A nanobody against a peptidylprolyl isomerase

The surface this nanobody covers on its target, a eukaryotic peptidylprolyl isomerase, is an aromatic pocket rimmed by loops bearing both hydrophobic and charged side chains. All structures and outcomes here are computed predictions, and real binding may differ.

Target: MQTTGSGIQYQVTKQGDGGAKPPKGTKVKAHYTGWLKGFNDGPAFDSSRTKGRFFEFQAGVGQVIPGWDEMICDMTKGEARNIILPPNMAYGSRGAGGVIPPNATLYFEMELVDF

Starting nanobody: QVQLVESGGGLVQPGGSLRLSCAASGSISNIYGMGWYRQAPGKQRELVAHIFFNGYTLYADSVKGRFTISRDNAKNTVYLQMNSLKPEDTAVYYCNERRPRRDSDFVPIALYGSSWGQGTQVTVSS

Folding the sequences together gives this model.
């Protein structure tokens, strides 16, 4: 895995087309699965794949947590990554609504399907 | 819910500076981030700058290096220092907060902007 200056660890699991990365404000279509313990370790806390629909958002404009914006803006169409978000790039000491506990490291598989 | 009150707009010459403030009150305990959008006549509202609880910042490319967003956590207030203003910066500037959705559509990675301020006019003209 590579580690970014912000402390995100990631590994490219599927190469994208090597073309343009999404400009800020571009609507993207993504798939993801998220875990608390590790990749494929225990039940996912959320997944777009089990919902059967893409997760759509505007890249790089704060519609997602910062670690997601950093990753998605660095990907090309069709690229997939495993990413590890430290708590400060996720929900920190506060957590989120009983789904994400305080000080949780988040594990995602994510895919930039289209933009 | 959350009330957002902007201040600090006005008329300024090109090259001048302004400092905008946005104070949040009400149900503020789960605000993930706060920031500024702007809307010029006949144009869509666009992100200017955003700051998250952890200090991470986002800027529109058009303002990067000229504008600085900062946050006073004790006052739940964000500031936008706007330097080297250009006529193209003329717009109504709106404060916005983002937070995770807390209803049945909870998406842990998504941050929803549910509250907007009234807007403050910034006019840059010679």
């Amino acid at each position: 895995m590579q580690t970014t200056g912000s402390g995100i660890q990631y590994q490219v699991t599927k190469q994208g087309d090597g073309g343009a990365k999404p400009p800020k404000g571009t609507k993207v279509k993504a798939h993801y699965t998220g875990w608390l313990k590790g990749f494929n370790d225990g039940p996912a806390f959320d997944s777009s794949r089990t919902k059967g629909r893409f997760f759509e958002f505007q890249a790089g404009v704060g519609q997602v947590i910062p670690g997601w914006d950093e990753m998605i803006c660095d990907m090309t169409k069709g690229e997939a990554r495993n990413i590890i978000l430290p708590p400060n790039m996720a929900y920190g000491s506060r957590g989120a609504g009983g789904v994400i506990p305080p000080n949780a490291t988040l594990y995602f598989e994510m895919e930039l399907v289209d933009f | 819910q959350v009330q957002l009150v902007e201040s600090g707009g006005g008329l300024v010459q090109p090259g001048g500076s302004l400092r905008l403030s946005c104070a949040a009150s009400g149900s503020i305990s789960n605000i993930y981030g706060m920031g500024w959008y702007r809307q010029a006549p006949g144009k869509q509202r666009e992100l200017v700058a955003h700051i998250f609880f952890n200090g991470y910042t986002l800027y529109a490319d058009s303002v990067k290096g000229r504008f600085t967003i900062s946050r006073d956590n004790a006052k739940n207030t964000v500031y936008l220092q706007m330097n080297s203003l250009k006529p193209e910066d003329t717009a109504v500037y709106y404060c916005n907060e983002r937070r995770p959705r807390r209803d049945s559509d909870f998406v842990p990675i998504a941050l929803y902007g549910s509250s907007w301020g009234q807007g403050t006019q910034v006019t840059v003209s010679s």

Numbering runs sequentially along each chain, without an antibody scheme. Swaps are always in the binder, and each variant is made from and compared with the current lead, initially the starting nanobody.

We begin with Asn30Glu/Tyr32Met/Arg98Tyr. The binder's Asn30 grazes target Arg94, its Tyr32 lies against target Ile65, Pro66, Ala90 and Tyr91, and its Arg98 meets target Gly62 and Gln63. These swaps are predicted to yield a looser binder. Methionine touches only target Tyr91 and Arg94 and loses tyrosine's hydrogen bond to the target backbone. The other positions keep their partners, so the cost may lie at 32.

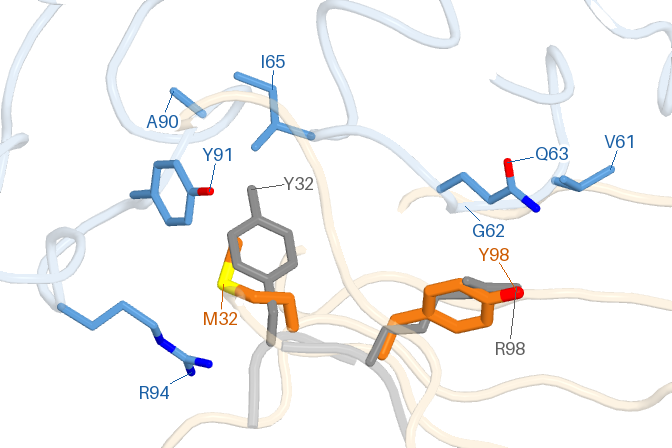
Tyr32Met/Arg98Tyr near target Gln63, Tyr91 and Arg94, with old side chains gray, new ones orange and target residues blue. In every panel, a dashed line is a polar contact in that particular model; the description keeps to bonds found in a majority of the models.

Phe52Ile/Pro108Val/Ile109Tyr alters CDR2 and CDR3. Binder Phe52 covers target Gly62 and Pro66, and binder Pro108 meets target Phe45, Asp46 and Ile100. Binder Ile109 fills the pocket formed by the target's Tyr32, Phe55, Ile65, Trp68 and Phe108. The variant is thought to be much less able to bind. Valine takes over the pocket, while tyrosine moves to target Phe55 and Phe57 and loses the backbone bond to target Ile65. Perhaps the ring is too large and displaces the loop.

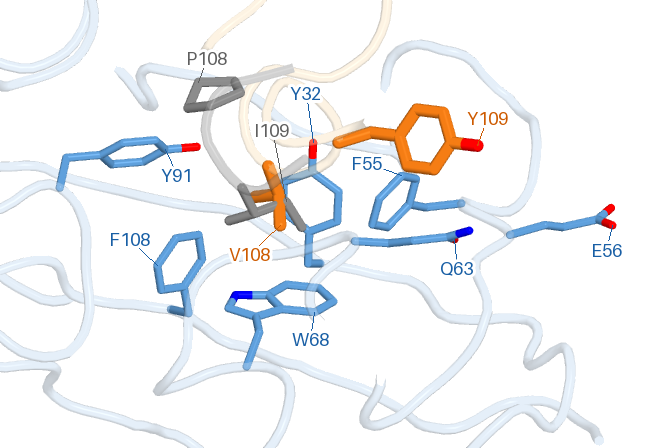
Pro108Val/Ile109Tyr with target Tyr32, Phe55 and Trp68.

Ser29Lys/Phe53Tyr/Ile109Leu revisits the pocket residue, along with binder Ser29, which brushes target Arg94, and binder Phe53, which rests on target Tyr91 and Gly92. Swapping these in is expected to leave a weaker binder. Lysine finds no steady partner, and tyrosine hydrogen bonds to the target backbone. Leucine stays in the pocket but loses target Phe108 and the backbone bond to target Ile65, suggesting that branching matters here.

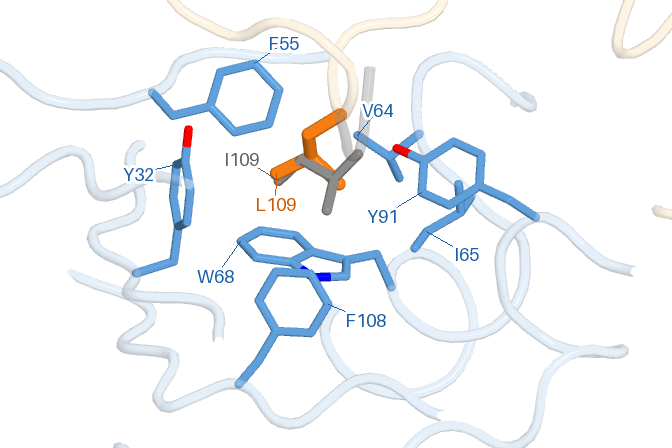
Ile109Leu among target Phe55, Ile65, Trp68 and Phe108.

In Tyr32Leu/Pro108Met/Ala110Ile, the outgoing tyrosine spans target Ile65 to Tyr91, the proline touches target Phe45 and Ile100, and the alanine sits on target Phe55. The prediction is a much looser binder. Leucine retains only target Tyr91, methionine extends to target Ala96 and Val99, and isoleucine adds no partner. Neighboring contacts with target Gly62 and Gln63 fade, so the loops may seat less well.

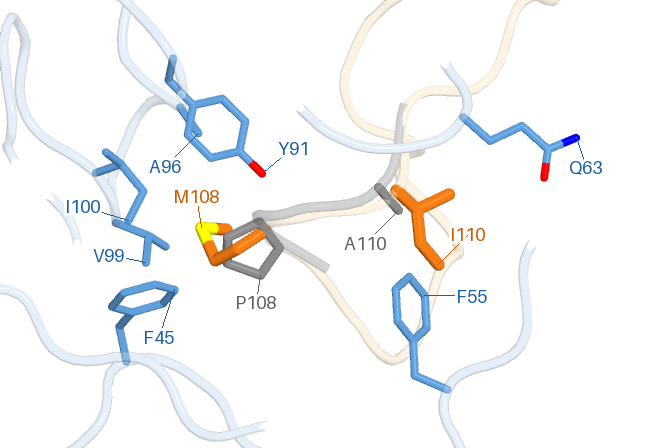
Pro108Met/Ala110Ile beside target Phe45, Phe55 and Val99.

Tyr32Trp/Ile109Arg/Leu111Ile changes the same CDR1 tyrosine, the pocket isoleucine and binder Leu111, which lies on target Val64 and Ile65 and pairs its backbone with target Gln63. This variant is thought to bind far less well. No reliable placement emerges. Burying a charge in an aromatic pocket is a plausible cause, though the swaps cannot be separated.

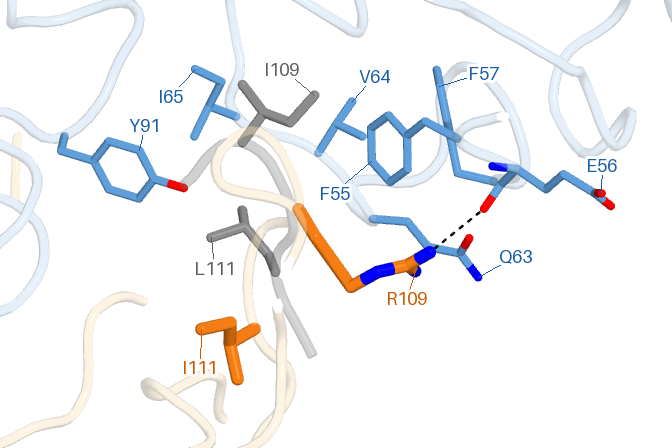
Ile109Arg/Leu111Ile near target Phe55, Gln63 and Ile65.

With Tyr56Val/Leu58Trp/Pro100Trp, the binder gives up a tyrosine on target Pro66 and Met89, a leucine on target Val61 and a proline on target Tyr91. The swaps are expected to leave it much weaker. The complex is too uncertain to read, although the tryptophans may crowd sites that held smaller residues.

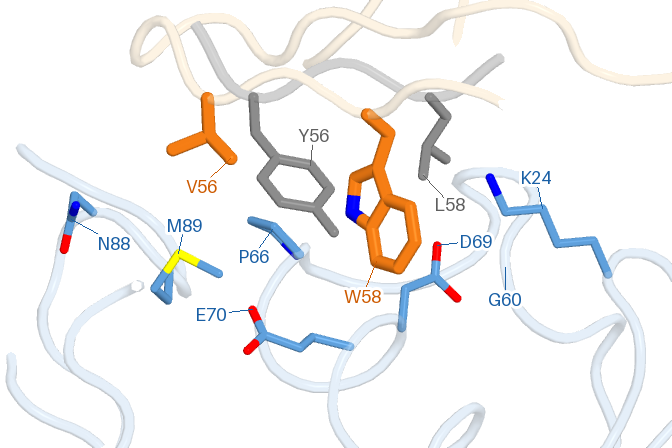
Leu58Trp/Tyr56Val near target Lys24, Pro66 and Met89.

Tyr32Phe/Leu58Asn/Ala110Tyr removes the hydroxyl from a tyrosine that bonds to the backbone of target Ala90, and replaces the leucine on target Val61 and the alanine on target Phe55. It is predicted to yield a tighter binder and becomes the current lead. Phenylalanine touches target Tyr91 and Arg94, asparagine hydrogen bonds to target Lys24, and Tyr110 spreads over target Phe55, Phe57 and Gln63. The broader aromatic packing and the polar partner for lysine could both help.

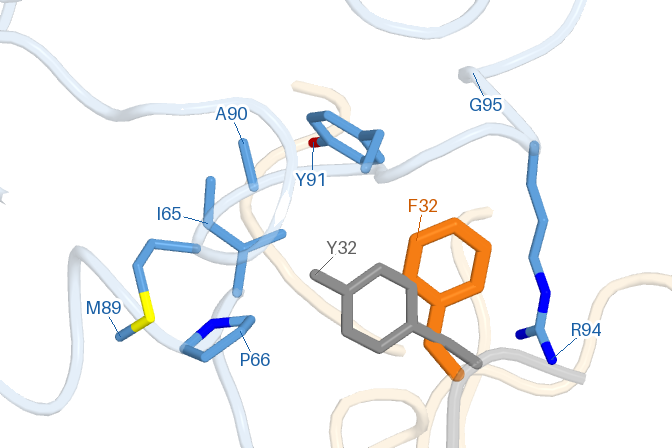
Tyr32Phe near target Ala90, Tyr91 and Arg94.

Next comes Ser29Val/Asn54Phe/Pro108Val. The serine skims target Arg94, the asparagine bonds to the backbone of target Asn88, and the proline now leans on target Tyr91. The variant is thought to be much less able to bind. Both valines gain contacts, but phenylalanine trades the hydrogen bond for packing, and binder Phe52 leaves target Ile65 and Asp69. A disturbed CDR2 may outweigh the gains.

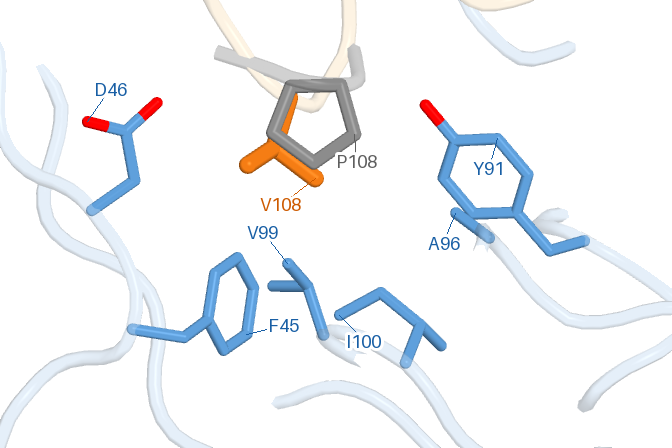
Pro108Val among target Phe45, Asp46, Tyr91 and Ile100.

Phe53Leu/Asn58Ala/Leu111Tyr replaces a ring lying on target Pro66 and the Ala90 loop, the partner of target Lys24, and the leucine beside target Val64. A far weaker binder is expected. The model cannot settle on a docking arrangement, leaving no contacts to explain the result.

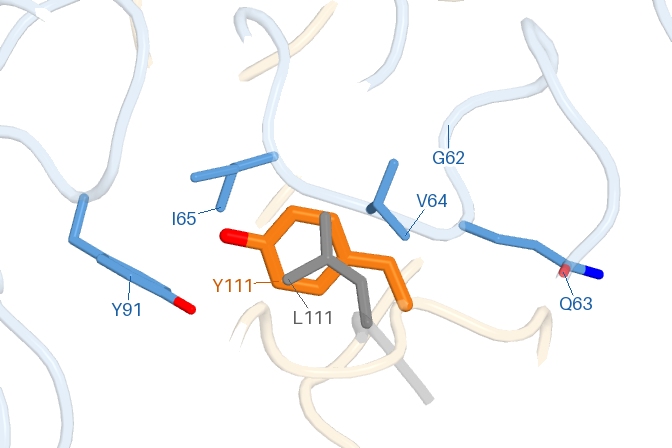
Leu111Tyr beside target Gln63, Val64 and Ile65.

Arg99Glu/Val107Tyr/Pro108Leu falls entirely in CDR3. The arginine has no steady partner, the valine barely reaches the target's Tyr32 and Asp46, and the proline touches target Tyr91. These swaps are predicted to tighten binding and are carried forward. Glutamate forms a salt bridge with target Arg94, and Tyr107 lies against the target's Tyr32, Ser48, Lys51 and Phe55. Leucine meets target Phe45 and Val99, with backbone bonds to target Asp46 and Tyr91. Together they seem to fill a sparsely covered rim.

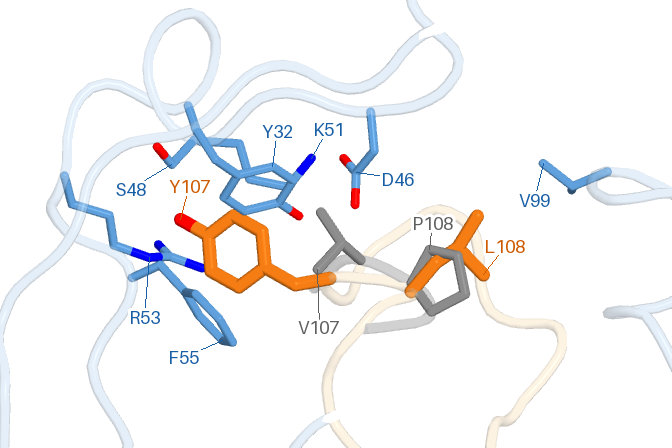
Val107Tyr/Pro108Leu with target Asp46, Lys51, Phe55 and Val99.

In Tyr56Asp/Asn58Leu/Arg102Tyr, the old residues contact target Ser6 and Met89, Lys24, and Gly97, respectively. The variant is thought to bind much less well. Aspartate hardly reaches the target, leucine exchanges the lysine bond for target Val61, and Tyr102 adds target Val99. The lost CDR2 interactions probably matter more than that addition.

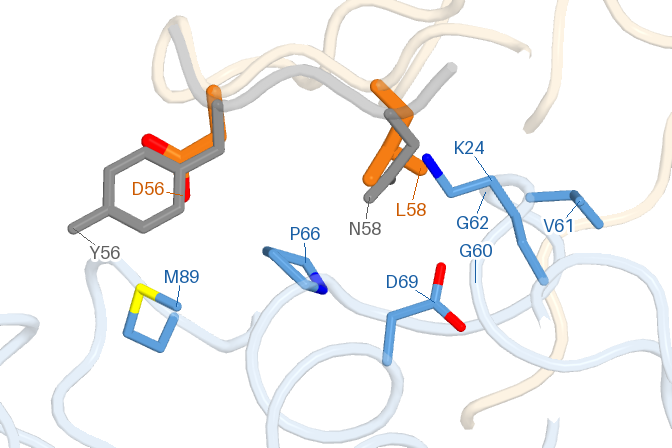
Asn58Leu/Tyr56Asp near target Lys24, Val61 and Met89.

Arg98Met/Leu108Phe/Tyr110Phe changes the arginine on target Gln63, the leucine on target Phe45 and Val99, and the tyrosine over target Phe55 and Phe57. Swapping these in is expected to leave a much weaker binder. Positions 98 and 110 keep their partners, while the new ring at 108 loses target Phe45 and the backbone bond to target Asp46. These modest changes do not readily explain so large a drop.

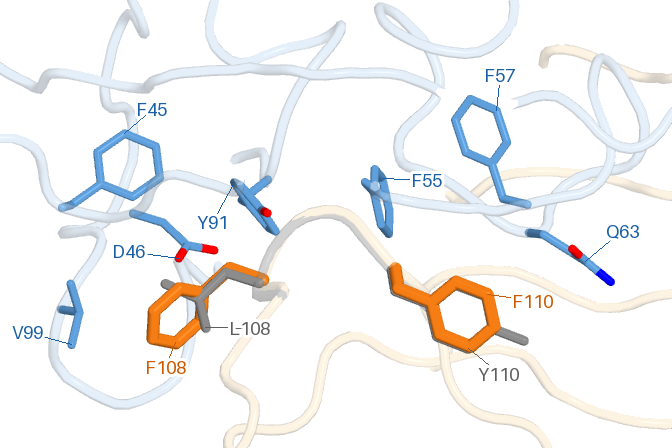
Leu108Phe/Tyr110Phe with target Phe45, Asp46, Phe55 and Phe57.

For Phe32Ile/Arg102Thr/Asp105Trp, the phenylalanine currently touches target Ile65, Pro66, Tyr91 and Arg94, the arginine lies on target Gly97, and the aspartate grazes target Lys51. The prediction is a tighter binder, and this becomes the current lead. Isoleucine keeps only target Tyr91, and the salt bridge from binder Glu99 disappears. However, threonine meets target Ala96 and Val99, tryptophan lies against target Arg53, and binder Tyr107 bonds to that arginine too. A better seated CDR3 may be responsible, and position 32 evidently need not be aromatic.

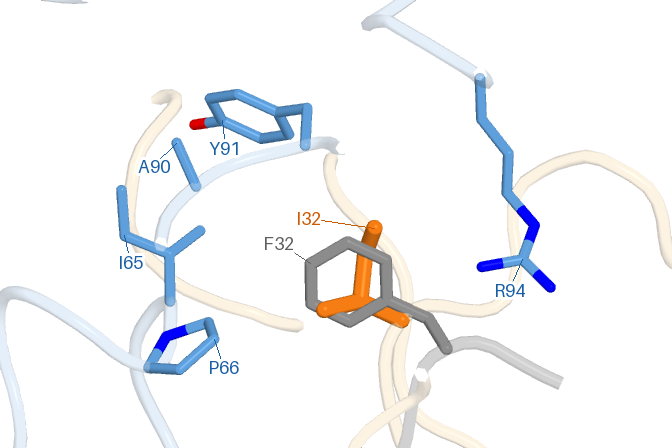
Phe32Ile near target Ile65, Pro66 and Tyr91.

Tyr59Asp/Tyr107Glu/Leu111Thr replaces a tyrosine whose backbone bonds to target Lys24, another wedged by target Lys51, Arg53 and Phe55, and the leucine on target Val64 and Ile65. The variant is thought to be far less able to bind. It has no dependable modelled position, perhaps because smaller polar residues cannot supply the lost packing.

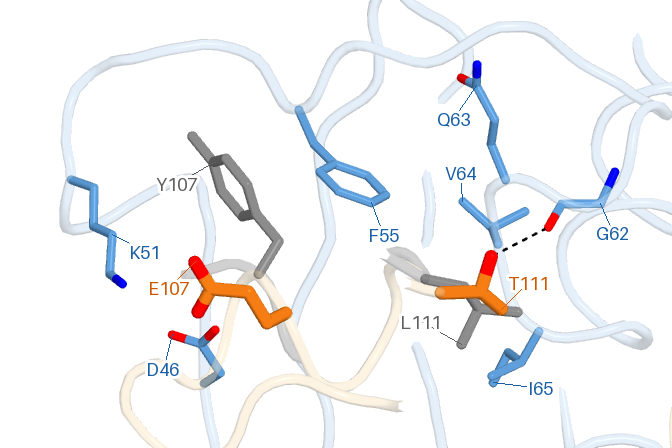
Tyr107Glu/Leu111Thr near target Lys51, Phe55 and Val64.

In His50Trp/Phe53Tyr/Tyr56Arg, the histidine touches target Gly62, the phenylalanine covers target Pro66 and the Asn88 to Gly92 loop, and the tyrosine meets target Ser6 and Met89. Weaker binding is expected. Tryptophan keeps the same partner, arginine forms a salt bridge with target Glu70, and Tyr53 bonds to the loop's backbone but leaves target Pro66 and Tyr91. The polar gains apparently fail to repay the lost packing.

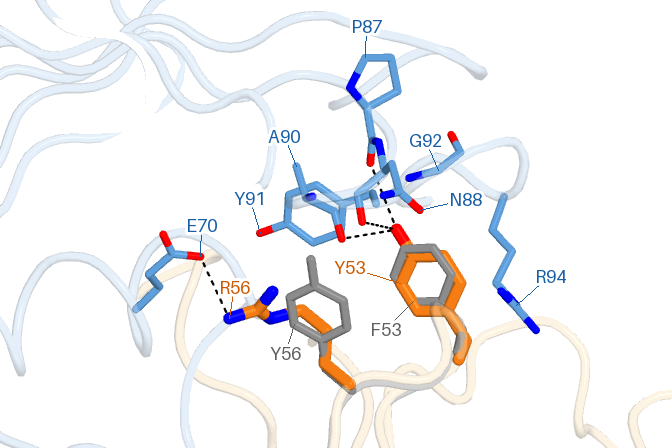
Phe53Tyr/Tyr56Arg with target Glu70, Asn88 and Gly92.

Phe53Trp/Pro100Leu/Tyr107Ile changes that same phenylalanine, the proline on target Tyr91, and the tyrosine bonded to target Arg53. It is predicted to yield a much looser binder. Leucine adds target Arg94, but tryptophan keeps only target Asn88 and Gly92, and isoleucine only target Phe55. The shrinking coverage on both sides of the pocket is a likely cause.

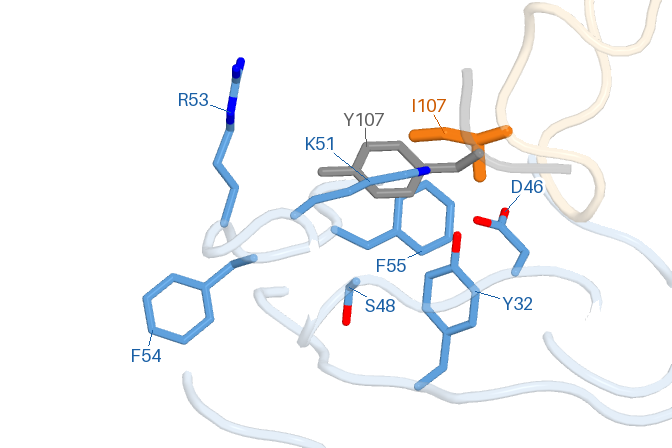
Tyr107Ile near target Lys51, Arg53 and Phe55.

The best design is therefore the Phe32Ile/Arg102Thr/Asp105Trp variant, which also carries Leu58Asn/Arg99Glu/Val107Tyr/Pro108Leu/Ala110Tyr. It has a confidently modelled interface and is predicted to bind far better than the start.

Final nanobody: QVQLVESGGGLVQPGGSLRLSCAASGSISNIIGMGWYRQAPGKQRELVAHIFFNGYTNYADSVKGRFTISRDNAKNTVYLQMNSLKPEDTAVYYCNEREPRTDSWFYLIYLYGSSWGQGTQVTVSS

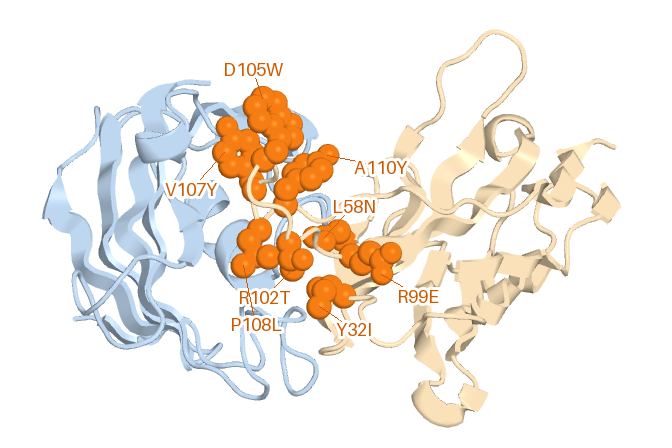
The final complex, with the target pale blue, the binder pale orange and side chains that differ from the start as orange spheres.

The predictions favor a binder that places Ile109 in the aromatic pocket and Leu111 beside it, their backbones paired with target Ile65 and Gln63. Around that core they favor Leu108 against target Phe45 and Val99, Tyr110 over target Phe55 and Phe57, and Tyr107 and Trp105 by target Arg53. In CDR2, they favor keeping Phe52 and Phe53 around target Pro66, Asn54 bonded to the backbone of target Asn88, and Tyr56 on target Met89. The polar Asn58 also features in the best design, though its bond to target Lys24 does not persist, and position 32 accepts phenylalanine or isoleucine.

Since the swaps always come in groups, these preferences are inferences. The predictions argue against bulk or charge at binder position 109, replacing Leu111 or Phe53, shrinking Tyr56 or Tyr107, and giving up close packing for extra polar bonds.